Interviewer: The target is a DUF6624 domain-containing protein from Actinomycetes: MGEEPADQGTEPSDLAYLIDRVRVGEKRPQLYGTQYHAPDGALVPRPIEDREHLDERRAQVGLEPHADYDRSMHELHG

The starting nanobody, numbered sequentially, is: QVQLQESGGGLVQAGGSLRLSCAASGNTFNLNVMGWYRQAPGKEREFVAAIDNDGVAAYADSVKGRFTISRDNAKNTVYLQMNSLKPEDTAVYYCASVNPRYWGQGTQVTVSS

This is the structural model for those sequences.
Amino acid sequence: MGEEPADQGTEPSDLAYLIDRVRVGEKRPQLYGTQYHAPDGALVPRPIEDREHLDERRAQVGLEPHADYDRSMHELHG
Amino acid sequence: QVQLQESGGGLVQAGGSLRLSCAASGNTFNLNVMGWYRQAPGKEREFVAAIDNDGVAAYADSVKGRFTISRDNAKNTVYLQMNSLKPEDTAVYYCASVNPRYWGQGTQVTVSS
């Protein structure tokens, strides 16, 4: 949910979170599906670029399939 | 294979500026997120800045507002403009790709007071 404290994006997965946070802040679709919001009370990812290749991009930086992450997010914040 | 070659390092006085370049050569077809890292003597390598193919940039807190990362995709080159340099910026600066993972050889930046 939150950012890694004090860790500086050395690992590929950490960089994925940093990039998505910046993209969302610039109102761009995210690349890795790491940023979520709850506009109507339901937790959903913010817009994602090219969802057809999302899991390929995630795998390249060491992230689990997005469906698994989404399930974890709902369990943690539901 | 991809090779990354940094250049532009050197000795500069505090408050000064340097511009680093990182030229990528070889099979660069799928390089996407590129970044700069640095390592001071006796310390772990730390993240400095990263940029994706759309030009979206992220920075470590210690360099925000002073450093600017940019890229020229036609030249397969990434740049780091470093302004308002401080002695604590002294380090070997490494260019890196994120996926696939490649590292350059590093370029020394020394900031004297």

Designer: The structures and binding outcomes here are all predictions, with no measurements behind them.

Interviewer: Is the nanobody's V56M variant a stronger binder?

Designer: No, it is predicted to be far weaker. V56, in CDR2, rests against target V22, R23 and R28. Methionine leaves no reliable binding pose, perhaps because its longer, flexible chain fits that spot poorly.

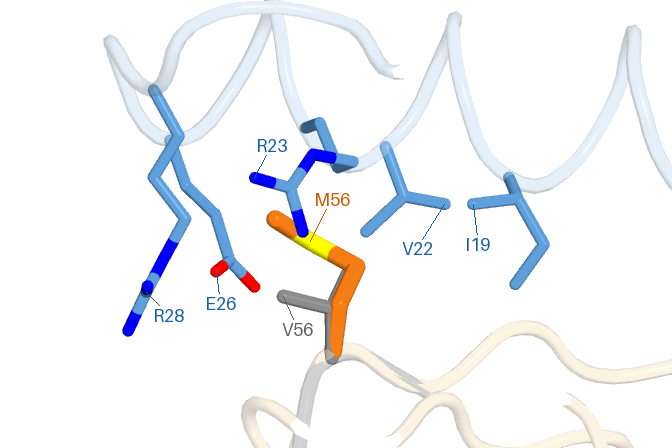
V56M laid onto the earlier pose, with the old side chain gray, the new one orange, and target residues including V22, R23 and R28 blue. The close-ups each come from a single predicted structure, whose polar contacts are dashed; a bond that most other predictions lack is treated as absent in the text.

Interviewer: Does D52E bind less or more avidly than the best design so far?

Designer: Far less avidly, by prediction. The binder's D52 forms a salt bridge with target R23. Glutamate keeps the charge, yet the candidate cannot be placed confidently, suggesting that reach matters too.

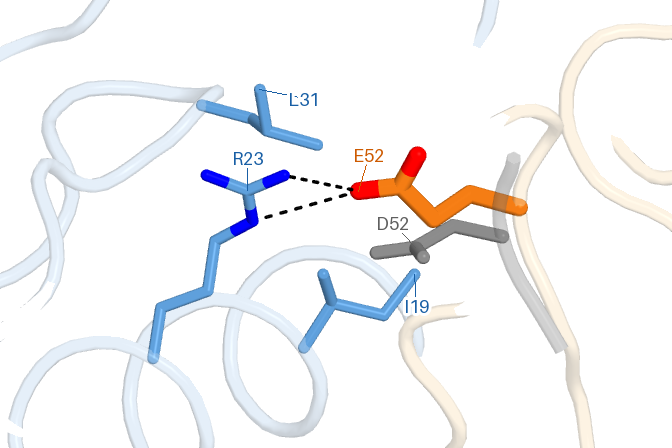
D52E beside target I19, R23 and L31.

Interviewer: Classify A57F as affinity-enhancing, affinity-reducing or neutral.

Designer: Strongly affinity-reducing in the model. A57, in CDR2, only grazes target V22, and phenylalanine yields no dependable pose. So slight a contact does not explain the loss.

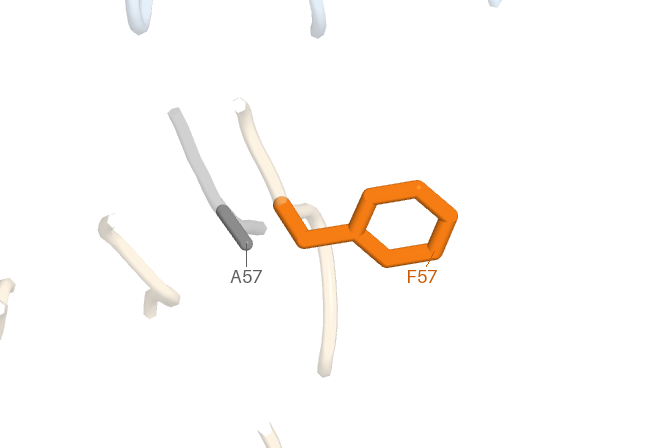
A57F, with no target residue close enough to draw.

Interviewer: Do A58G and R101K together make a stronger binder?

Designer: No, the prediction is weaker, with an uncertain pose. A58 in CDR2 meets target L18, and R101 in CDR3 meets target P12. Glycine removes a methyl and loosens the backbone, while lysine keeps the charge but changes shape. Either could be responsible.

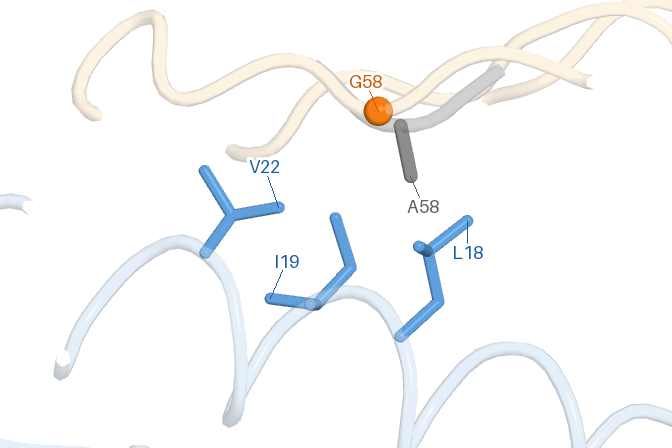
A58G near target L18, I19 and V22.

Interviewer: Does A58I bind less or more avidly?

Designer: About equally, as computed. Isoleucine extends the contact from target L18 to I19 and V22. In the framework, Y37 gains a hydrogen bond to the backbone of target T10, and F47 trades target L18 for T10. The binder's N99 loses its hydrogen bond to target Q60, so gains and losses may cancel. The starting design stays.

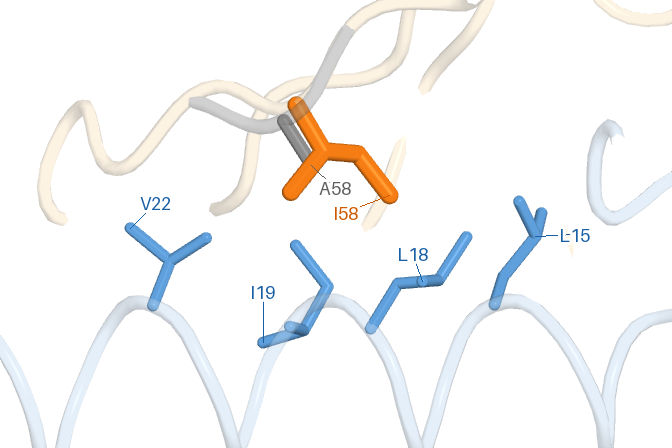
A58I beside target L15, L18, I19 and V22.

Interviewer: How would you classify A58V with N99S?

Designer: As affinity-enhancing in the prediction, and both substitutions carry forward. V58 reaches target L18, I19 and V22, a helical hydrophobic patch suited to valine. The smaller S99, in CDR3, still touches and hydrogen-bonds to target Q60. Framework F47 gains target T10 and loses G9 and L18. Neither substitution can take sole credit, particularly as isoleucine reaches the same patch without benefit.

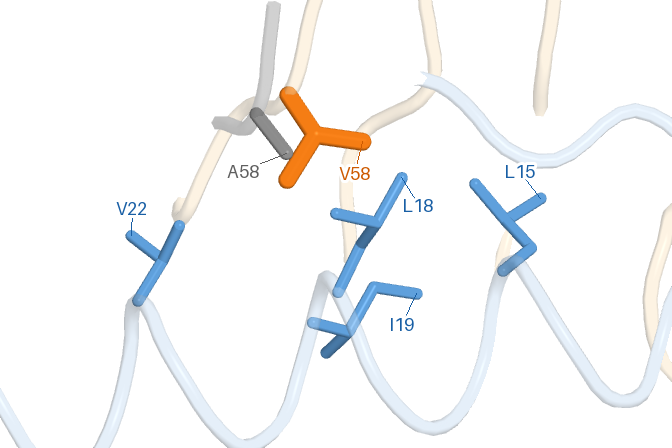
A58V beside target L15, L18, I19 and V22.

Interviewer: On that background, is V56T a stronger binder?

Designer: No, it is expected to be weaker. Threonine keeps contact with target V22 and R23, adds I19, and hydrogen-bonds to R23 and R28. It resembles valine in shape, so those bonds may not repay the cost of taking a hydroxyl out of water.

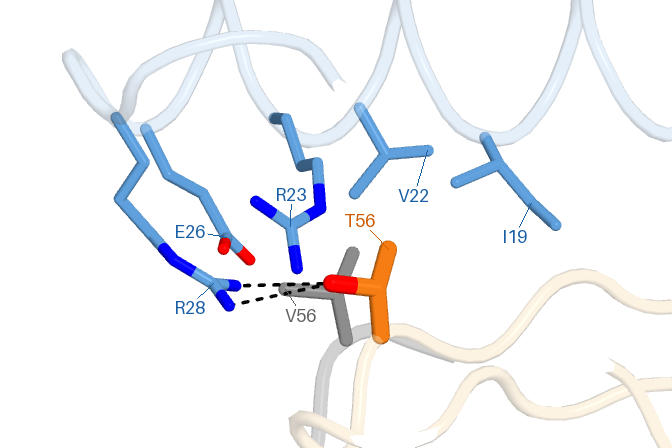
V56T among target I19, V22, R23 and R28.

Interviewer: Would V98Y bind less or more avidly?

Designer: Less avidly, in the model. V98, in CDR3, lies against target P12 and L15. Tyrosine keeps both, adds A16, I19 and V61, and hydrogen-bonds to the backbone of P12 and A16. The extra contacts do not explain the decline, though accommodating the ring might cause strain.

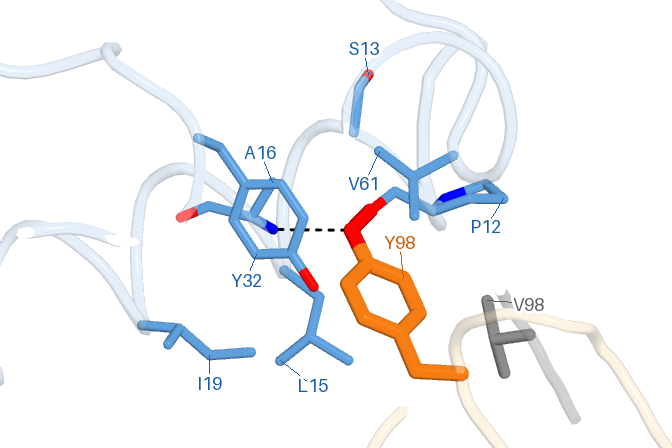
V98Y among target P12, L15, A16, I19 and V61.

Interviewer: Classify the candidate carrying V56E and A57V.

Designer: Sharply affinity-reducing by prediction, with no trustworthy pose. Glutamate might seem suited to target R23 and R28, but it gives up valine's nonpolar fit against them and V22. Position 57, which only brushes target V22, also grows, so the blame cannot be assigned.

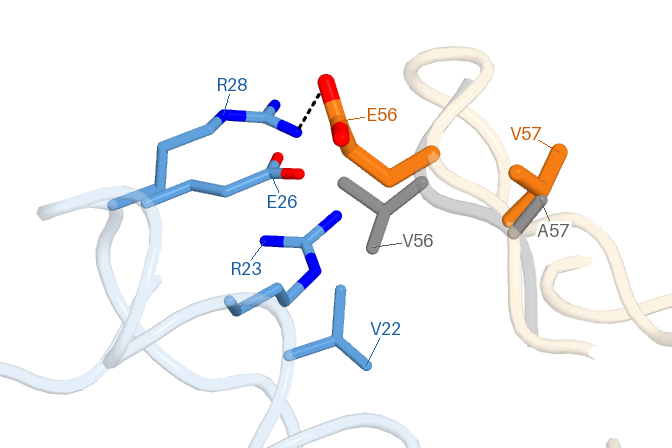
V56E and A57V near target V22, R23, E26 and R28.

Interviewer: Is D52Q a stronger binder?

Designer: No, it is computed to be much weaker, and its placement is unreliable. In the best design so far, D52 pairs with target R23 and touches L31. Glutamine is longer and uncharged, so it cannot preserve that salt bridge.

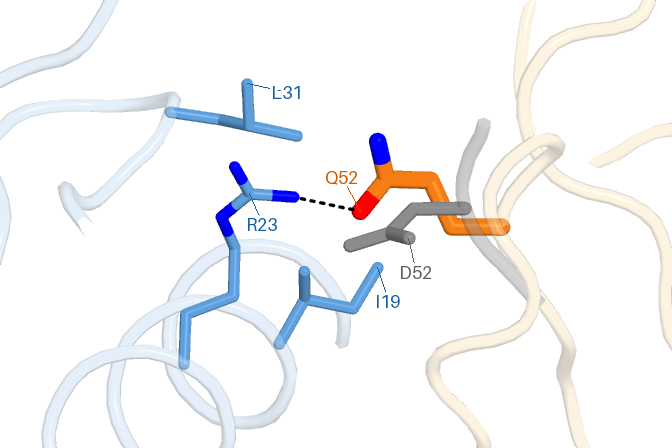
D52Q beside target I19, R23 and L31.

Interviewer: Does D52F bind less or more avidly?

Designer: Far less avidly, as modelled, and no convincing pose emerges. A ring could in principle suit target L31, but it sacrifices the pairing with R23. Together, the three replacements suggest that this position needs a short, acidic side chain.

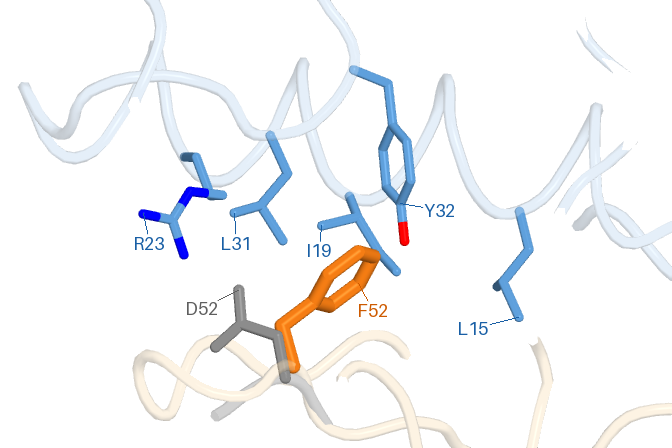
D52F laid onto the earlier pose, near target I19, R23, L31 and Y32.

Interviewer: Is V56K enhancing, reducing or neutral?

Designer: It greatly reduces predicted affinity and leaves the pose in doubt. Where valine nestles against target V22, R23 and R28, lysine would bring a long, positive chain to two arginines. Both length and repulsion may count against it.

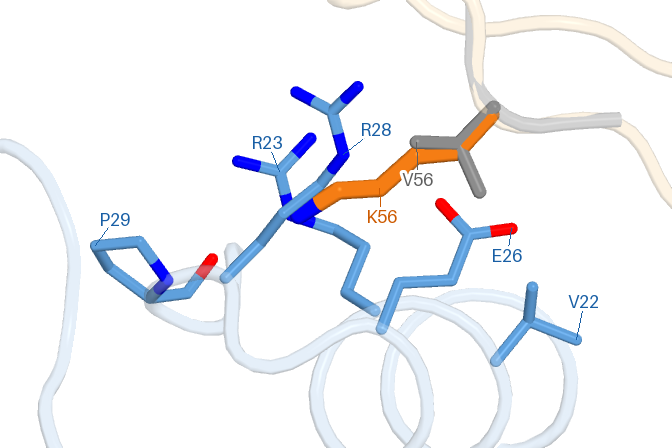
V56K laid onto the earlier pose, near target V22, R23, E26 and R28.

Interviewer: Is P100L a stronger binder?

Designer: Yes, it is predicted to be stronger, and it carries forward. P100, in CDR3, makes no consistent target contact, whereas leucine settles against target P12. The pose shifts, and the binder's V98 exchanges target P12 for V61. The gain may come from the new hydrophobic contact, from releasing proline's hold on the backbone, or both.

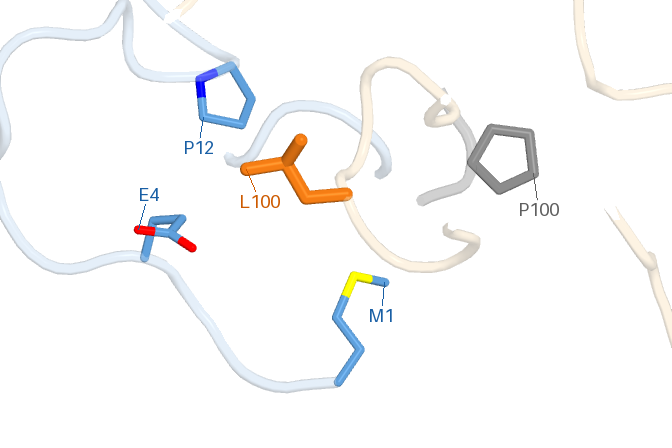
P100L with the old binder laid onto the new pose, near target M1, E4 and P12.

Interviewer: With T28I and N30E added, does it bind less or more avidly?

Designer: Much less avidly, by prediction. In CDR1, position 28 has no lasting target contact before or after. N30 skims target E56 and Q60, which glutamate does not, and the binder's S99 loses its packing against Q60. Repulsion from target E56 is plausible, but the two substitutions are not tested separately.

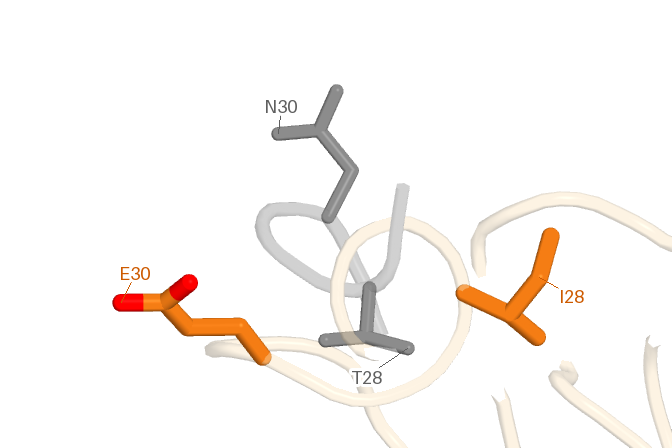
N30E and T28I with the old binder laid onto the new pose, and no target residue close enough to draw.

Interviewer: Classify V56I combined with L100P.

Designer: Strongly affinity-reducing, as computed. Isoleucine retains valine's contacts with target V22, R23 and R28. The restored proline loses target P12, and the binder's V98 loses target V61. Undoing the earlier gain probably contributes, and isoleucine's extra bulk may too.

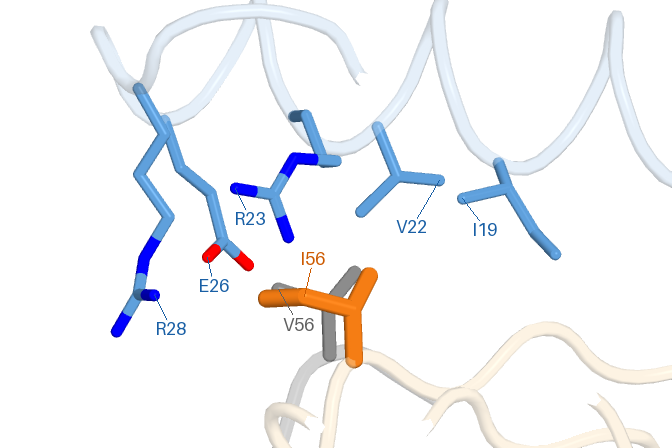
V56I among target I19, V22, R23 and R28.

Interviewer: Is F29S a stronger binder?

Designer: No, it is expected to bind about as well. Neither side chain at this CDR1 position steadily touches the target, which may be why swapping a ring for a small polar group matters little. F29 stays.

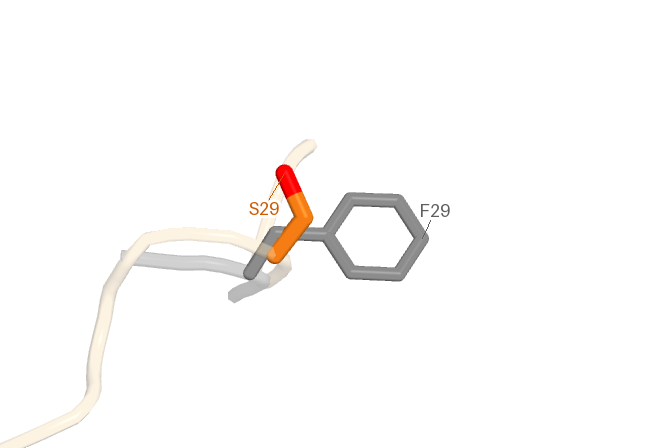
F29S, with no target residue close enough to draw.

Interviewer: Which design is best overall?

Designer: The one carrying A58V, N99S and P100L. It is predicted to bind far better than the start, with moderate confidence in its interface. Its sequence is: QVQLQESGGGLVQAGGSLRLSCAASGNTFNLNVMGWYRQAPGKEREFVAAIDNDGVAVYADSVKGRFTISRDNAKNTVYLQMNSLKPEDTAVYYCASVSLRYWGQGTQVTVSS

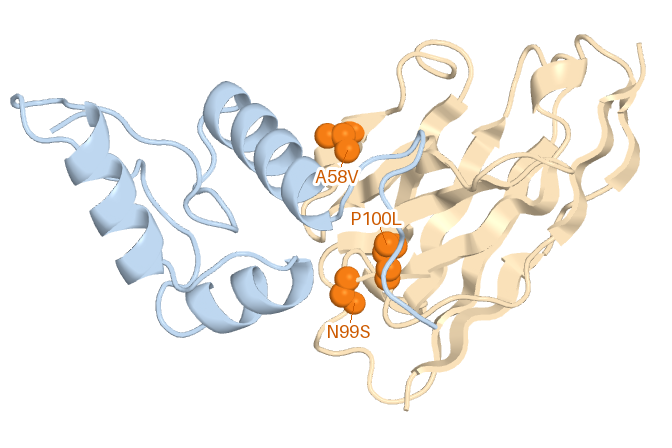
The final complex, with the target pale blue, the binder pale orange, and the side chains changed from the start as orange spheres.

Interviewer: What does this target want from a binder?

Designer: The predictions favor a closely fitted CDR2. D52 and D54 both form salt bridges with target R23, although D54 also lies near the like-charged target E49. Position 56 does best with compact, nonpolar valine against target V22, R23 and R28, while V58 covers target L18 and I19.

They also favor hydrophobic contacts from CDR3, with V98 on target L15 and V61 and L100 on target P12, beside the small, polar S99 at target Q60. Framework F47 meets target G9, T10 and L15, though neither it nor D54 is varied here.

The predictions argue against lengthening or neutralizing binder position 52, putting long or polar side chains at 56, and adding aromatic bulk at 57 or 98. At these positions, fit appears to matter more than extra contacts or hydrogen bonds.